Researcher: The target is a DUF222 domain-containing protein from Micrococcales, possibly just one domain of it.

Target sequence: MPTFEDPSRDADELAEAARGLAYATRQIESPEDTYEVLGSLHLTLSRIKQGLQQLAAWHDRRASFAATDDGDRVAGHDHTVKAGGWLMIAAASTEQVVQLVMKAHSENGRIAWQPDSAPTRSAGLAEVLAEREAALDPELPASGHTNQSTGLTR

Starting nanobody: QVQLVESGGGSVQAGGSLRLSCAASGVTISTLRLGWFRQAPGKQREFVAAILSGDGGTYYADSVKGRFTITRDNAKNTMYLQMDSLKPEDTAVYYCNAFDASSSSNSQSYWGQGTQVTVSS

Predicted complex (target, then binder):
């Protein structure tokens, strides 16, 4: 659960969720899930970009409070401004990643996933359940295959 | 609406000088963090120089300290990067940046489209 007030805990929960996603995407059994995953990744990356910008702003506002361990305030201020600079670059780079994920999500949305073998009637419509998507725990490694498109099913 | 427009880039021999300008419209730069960043081909974008909001303290990457000077002209809503003693390693696209560091709920970052600087040895 996000705290909205404790950035260290929210960052730790984000890291744990990312670990879960990295494991769960090693072996994807439901191709339809890939569309939802890409959409959630788009949203996640946009929010991370905003956090990077806000961390850069925080360093700028706090630069006058900085020193090194030996009390050098000029060096501490300089480190703080440079950290803000790297965070601004990280935010700009994350925006580029957002755009690439958006493009992948758009292409994924045009795919109608075909069955691998046998079953062929319209039985597939029963497999889409929103409740089941709440499961976070990894089961088996997943390969990187993608989910079904929004416009076309089957 | 908000635009940052760089100018002053070009080609110069090693040891030469260039002055980059960044003219802002749609935003008042006197209260913003201002900066220059650069990106060489095949490398990541890197910090070059900044002016903090408020009293205008200036900061430089170690690789340019003593050779580059960032300034601001609030009346012209323009910032500058004076680049002296240029080296081939300074060859890059230079980007100006303005960032509103004053608000946690509406922080905004603005980037120019970049200007090419080429330093020949």
């Amino acid at each position: 659960m996000p705290t909205f007030e404790d950035p260290s805990r929210d960052a730790d929960e984000l890291a744990e969720a990312a670990r879960g996603l990295a494991y769960a995407t090693r072996q994807i059994e439901s191709p339809e899930d890939t569309y939802e995953v890409l959409g959630s990744l788009h949203l996640t990356l946009s929010r991370i970009k905003q956090g990077l910008q806000q961390l850069a702003a925080w360093h700028d506002r706090r630069a006058s409070f900085a020193a090194t361990d030996d009390g050098d305030r000029v060096a501490g201020h300089d480190h703080t401004v440079k950290a803000g600079g790297w965070l601004m670059i990280a935010a700009a780079s994350t925006e580029q990643v957002v755009q690439l994920v958006m493009k992948a999500h758009s292409e994924n949305g045009r795919i109608a996933w075909q069955p691998d073998s046998a079953p062929t009637r319209s039985a597939g419509l029963a497999e889409v359940l929103a409740e089941r998507e709440a499961a976070l725990d990894p089961e088996l490694p997943a390969s990187g295959h993608t989910n079904q498109s929004t416009g076309l099913t089957r | 609406q908000v635009q940052l427009v760089e100018s002053g880039g070009g080609s110069v021999q090693a040891g030469g000088s260039l002055r980059l300008s960044c003219a802002a419209s749609g935003v008042t730069i006197s209260t913003l963090r201002l900066g220059w960043f650069r990106q060489a081909p095949g490398k990541q974008r890197e910090f070059v120089a900044a002016i903090l909001s408020g009293d205008g303290g200036t900061y430089y990457a170690d690789s340019v300290k003593g050779r580059f000077t960032i300034t601001r002209d609030n009346a012209k809503n323009t910032m500058y990067l004076q680049m002296d003693s240029l080296k081939p390693e300074d060859t890059a696209v230079y980007y100006c940046n303005a960032f509103d560091a004053s608000s946690s709920s509406n922080s905004q970052s603005y980037w120019g489209q970049g200007t090419q600087v080429t330093v020949s040895s």

Modeller: All structures and effects of edits discussed here are computed predictions, not measurements.

Researcher: Numbering the nanobody sequentially, what does Gly54 to Ser do in CDR2?

Modeller: Gly54 has no known partners, since the starting design lacks a reliable pose. Predicted affinity is about the same, so the edit is dropped. The serine only grazes target Asp60.

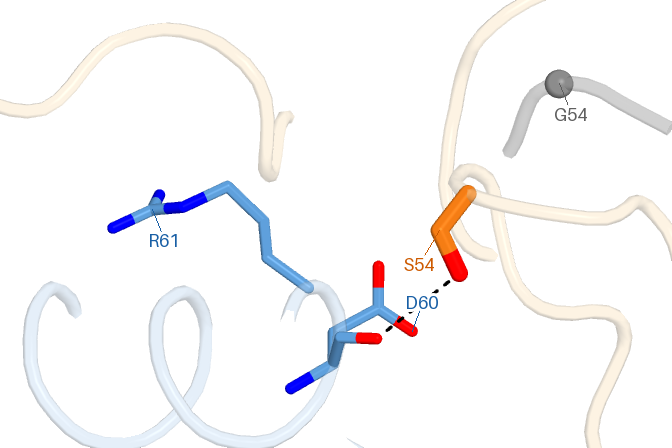
Gly54 to Ser near target Asp60 and Arg61, with the old binder overlaid on the new pose, the old residue gray, the new orange and the target blue. Only one of the repeated predictions is pictured each time, with dashes for its possible hydrogen bonds; the discussion ignores those that don't recur across predictions.

Researcher: And Ala101 to Gln, in CDR3?

Modeller: Ala101's contacts are also unknown. The edit is predicted to impair binding, and the pose stays too uncertain to say why.

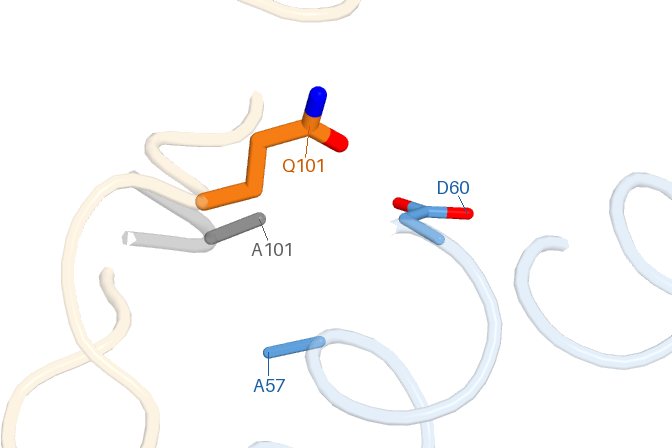
Ala101 to Gln, with target Ala57 and Asp60.

Researcher: What about Phe99 to Glu, in the same loop?

Modeller: Phe99 has no established contacts either. Predicted affinity is lower. No dependable pose emerges, though a charge may be unwelcome here.

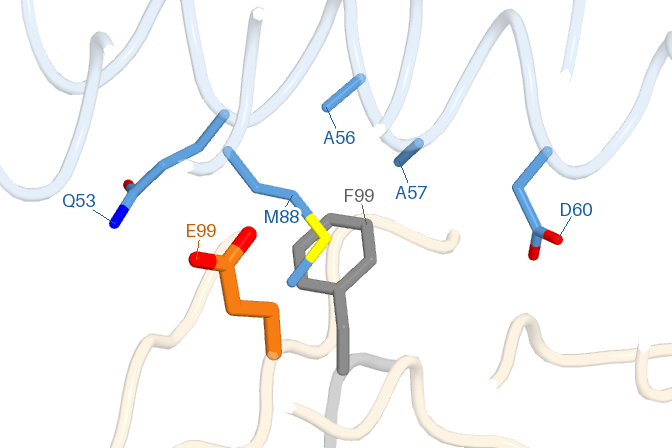
Phe99 to Glu, with target Gln53, Ala56, Ala57, Asp60 and Met88.

Researcher: How does Arg33 to Pro fare in CDR1?

Modeller: Arg33's partners are unresolved at this stage. Proline is predicted to impair binding. The pose remains unclear, so either the lost charge or the constrained backbone could be responsible.

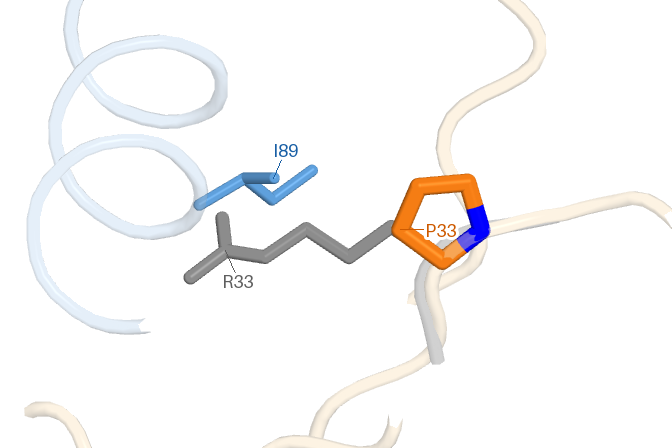
Arg33 to Pro near target Ile89, with the old binder overlaid on the new pose.

Researcher: And Leu52 to Asp, in CDR2?

Modeller: Leu52 cannot yet be placed against the target. Predicted affinity is lower, with no trustworthy contacts to explain it.

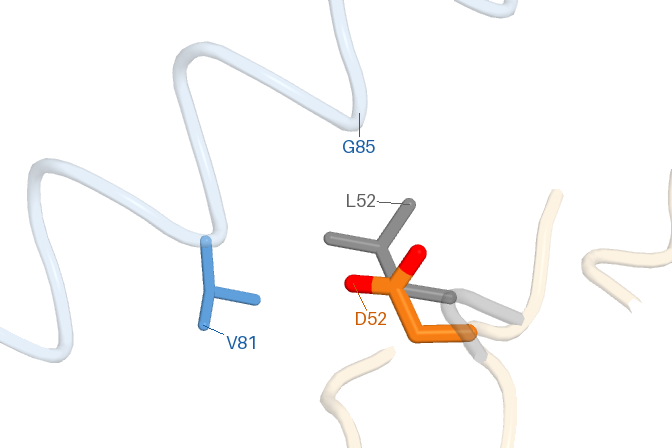
Leu52 to Asp near target Val81 and Gly85, with the old binder overlaid on the new pose.

Researcher: What if Tyr59 to Asn in CDR2 joins Ala101 to Arg and Ser104 to His in CDR3?

Modeller: None of the old residues has a defined partner. Together the edits are predicted to impair binding. The pose is still uncertain, and no single edit can be blamed.

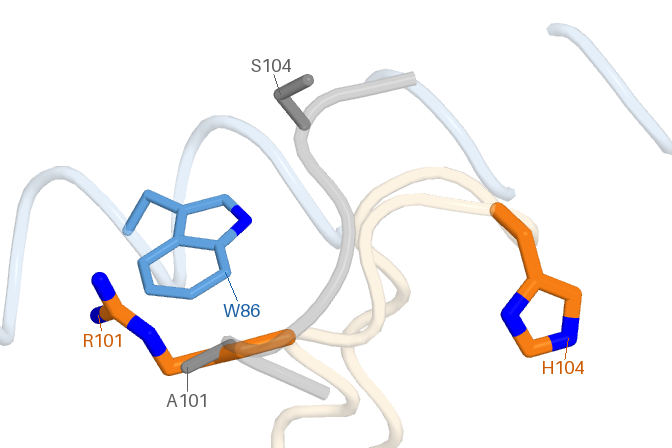
Ala101 to Arg and Ser104 to His, with target Trp86 and the old binder overlaid on the new pose.

Researcher: And Ser104 to Ala by itself?

Modeller: Ser104's contacts are unknown, and predicted affinity is essentially unchanged. The alanine just brushes target Arg61. The starting sequence remains the working design.

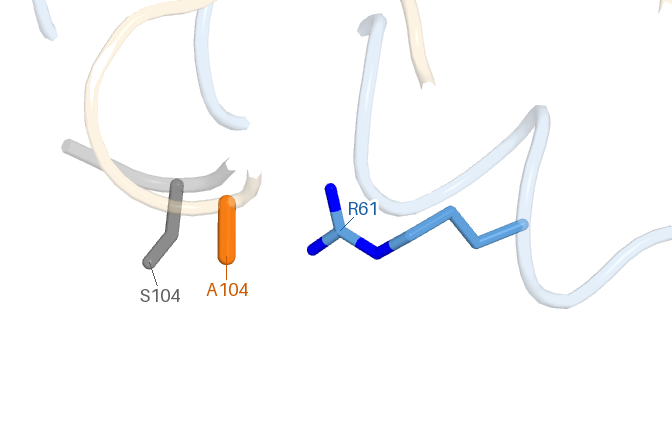
Ser104 to Ala, with target Arg61.

Researcher: What does Phe99 to Leu do?

Modeller: It replaces the same unplaced phenylalanine. Predicted affinity is much higher, and this variant becomes the working design. Leu99 nestles against Ala56, Ala57 and Met88 on the target's helices. This nonpolar patch probably suits an aliphatic side chain better than a bulky ring or glutamate's charge.

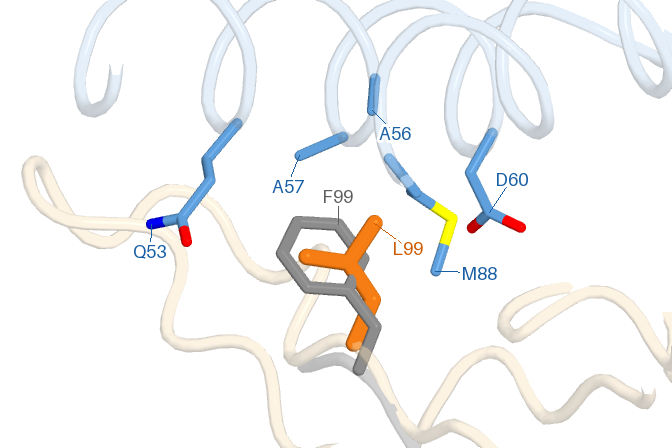
Phe99 to Leu, with target Gln53, Ala56, Ala57, Asp60 and Met88.

Researcher: How about Leu52 to Thr, Leu99 to Met and Ala101 to Ser together?

Modeller: Besides Leu99's contacts, Leu52 rests on target Val81, while Ala101 lies against target Ala57 and Asp60 and hydrogen-bonds through its backbone to target Arg61. The combination is predicted to improve binding and is carried forward. Met99 covers the same patch, and Thr52 lightly touches target Asp60 and Val81. Ser101 keeps alanine's contacts and adds a hydrogen bond to Asp60. That bond may help, but its effect is not isolated.

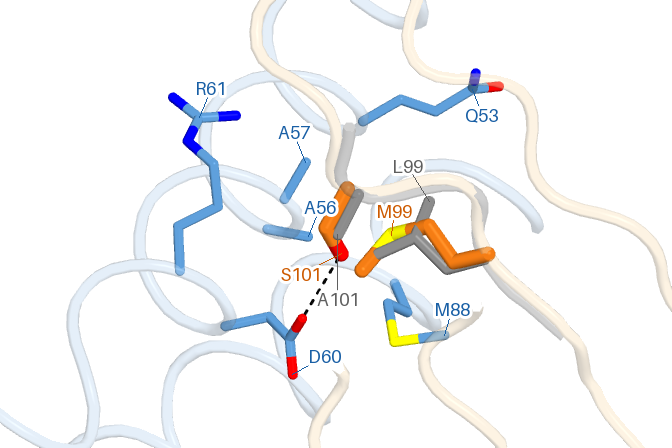
Leu99 to Met and Ala101 to Ser, with target Gln53, Ala56, Ala57, Asp60, Arg61 and Met88.

Researcher: And Ser107 to Gly, in CDR3?

Modeller: Ser107 sits against target Gln53 and Gln54, with a backbone hydrogen bond to Gln53. Predicted affinity is higher with glycine, which joins the working design. Gly107 only skims those residues and target Ala57, but binder Asn106 now makes a backbone hydrogen bond to Gln53. Glycine's flexibility may let the loop settle more comfortably.

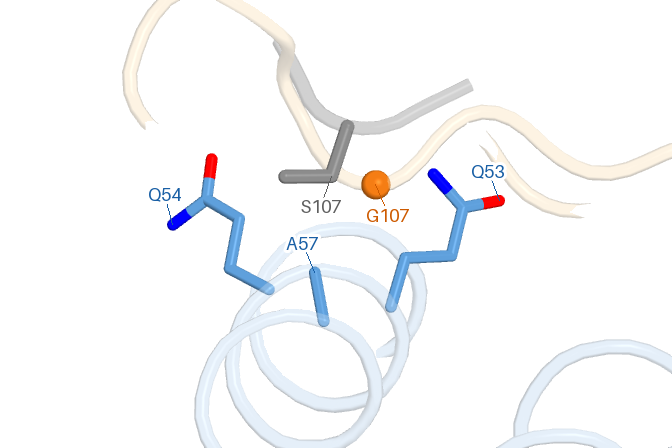
Ser107 to Gly, with target Gln53, Gln54 and Ala57.

Researcher: What happens with Asp100 to Phe, also in CDR3?

Modeller: Asp100 has only slight contact with target Ala57. Predicted affinity hardly moves, and aspartate stays. The ring likewise just grazes Ala57, while binder Ser101 loses its packing there. Position 100 seems too peripheral to use extra nonpolar surface.

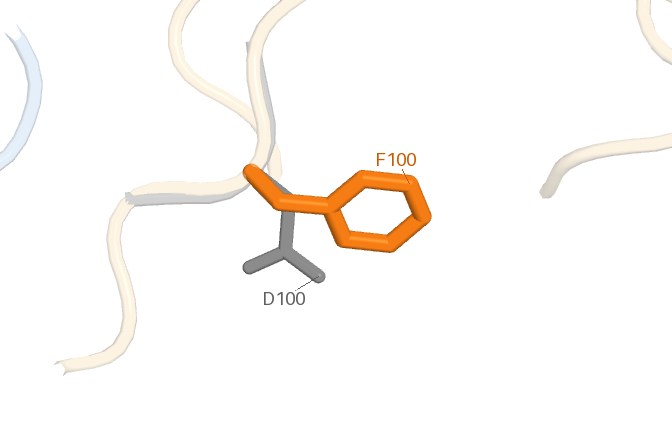
Asp100 to Phe, with no target residue near enough to draw.

Researcher: And Thr52 to Asp and Asp55 to Ser in CDR2, with Ser101 to Met?

Modeller: Thr52 brushes target Asp60, Ala63 and Val81, and Asp55 brushes target Ser64. Ser101 has its hydrogen bonds to target Asp60 and Arg61. Predicted affinity is far lower, so the variant is discarded. The pose becomes unreliable. Asp52 might repel target Asp60, and methionine lacks serine's hydroxyl, but these effects cannot be separated.

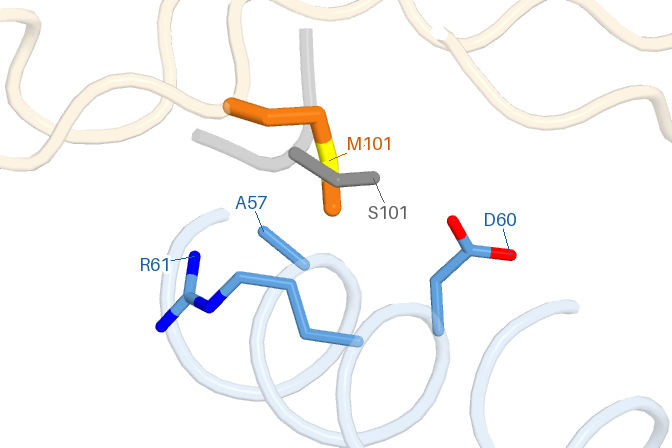
Ser101 to Met, with target Ala57, Asp60 and Arg61.

Researcher: What about Asp55 to Ser with Tyr59 to Ala and, just before CDR3's Met99, Asn97 to Ala?

Modeller: Asp55 is at the interface's edge, Tyr59 leans on target His77, Asp78 and Val81, and Asn97 on target Met88. These edits are predicted to improve binding, and all are kept. Ser55 has no lasting contact, Ala59 still meets Asp78 and Val81, and Ala97 barely reaches Met88.

In the framework, binder Glu46 now packs against target Trp86, binder Lys65 forms a salt bridge with target Asp78, and binder Asp62 no longer sits near Asp78's like charge. Smaller side chains may let the framework seat better, though no one edit can take the credit.

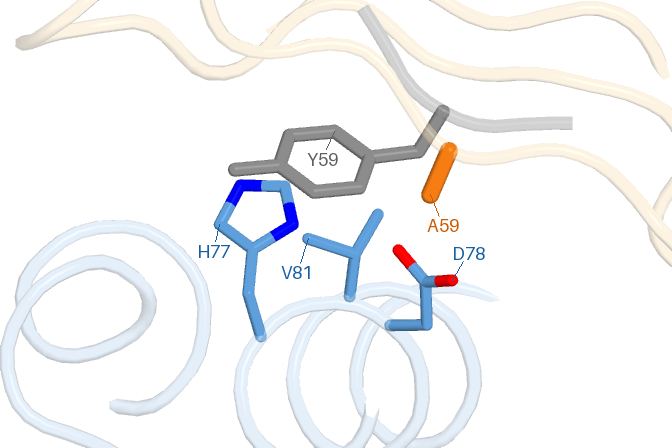
Tyr59 to Ala, with target His77, Asp78 and Val81.

Researcher: And Asn106 to Val, in CDR3?

Modeller: Asn106 lies against target Gln50 and bonds through its backbone to target Gln53. Predicted affinity is similar, so asparagine stays. Valine preserves both contacts, suggesting that the amide side chain is dispensable.

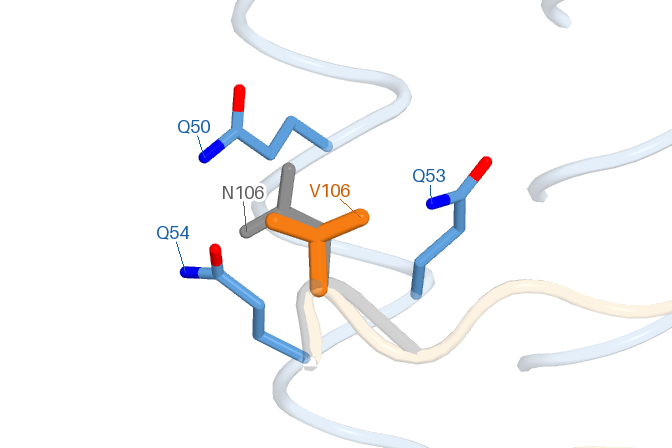
Asn106 to Val, with target Gln50, Gln53 and Gln54.

Researcher: How do Thr52 to Asn, Ser101 to Met and CDR3's Gln108 to Pro fare together?

Modeller: Thr52 grazes target Asp60, Ala63, His77 and Val81, Ser101 bonds to target Asp60 and Arg61, and Gln108 skims target Gln53. The set is predicted to impair binding severely and is dropped. Asn52 gains hydrogen bonds to Asp60's side chain and backbone, and Pro108 still skims Gln53. Met101 packs against target Ala57, Asp60 and Arg61 but loses both hydrogen bonds, and binder Asn106 leaves target Gln50. Methionine at 101 is a plausible cause, being shared by both steep declines, but it never appears alone.

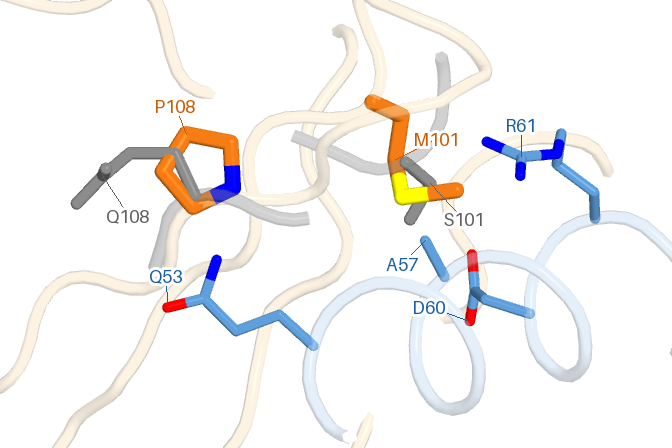
Ser101 to Met and Gln108 to Pro, with target Gln53, Ala57, Asp60 and Arg61.

Researcher: Which design is best overall?

Modeller: The working design, with Thr52, Ser55, Ala59, Ala97, Met99, Ser101 and Gly107. Its predicted affinity is far higher than the start's, and its modelled interface is confident.

Final sequence: QVQLVESGGGSVQAGGSLRLSCAASGVTISTLRLGWFRQAPGKQREFVAAITSGSGGTAYADSVKGRFTITRDNAKNTMYLQMDSLKPEDTAVYYCAAMDSSSSSNGQSYWGQGTQVTVSS

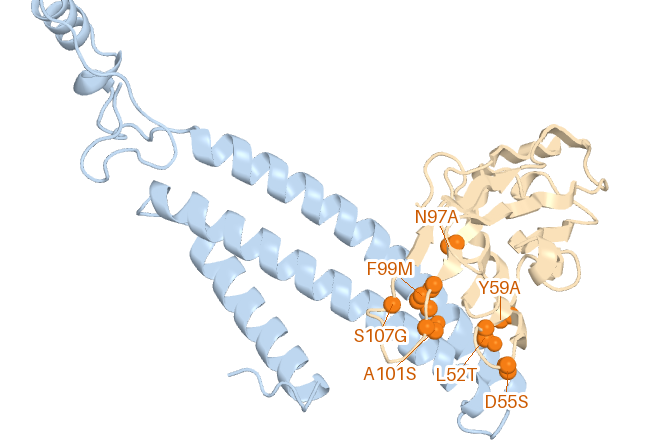
The final complex, with the target pale blue, the binder pale orange and side chains differing from the start as orange spheres.

Researcher: What does this target want from a binder?

Modeller: The predictions favor nonpolar packing on its helices, bordered by complementary polar groups. Binder position 99 suits leucine or methionine against target Ala56, Ala57 and Met88. Framework Phe37, Phe47 and Trp111 together cover the target's Val81, Lys82, Gly85, Met88, Ile89 and Ala92.

Target Asp60 takes a salt bridge from binder Arg33 and hydrogen bonds from binder Ser53 and Ser101. Binder Asp62 and Lys65 pair with target Lys82 and Asp78, respectively. Glycine is favored at binder position 107, as are small residues at 55, 59 and 97 as a group.

The predictions argue against phenylalanine or glutamate at binder position 99, proline at 33, aspartate at 52 and long side chains at 101, where the evidence comes partly from combined edits.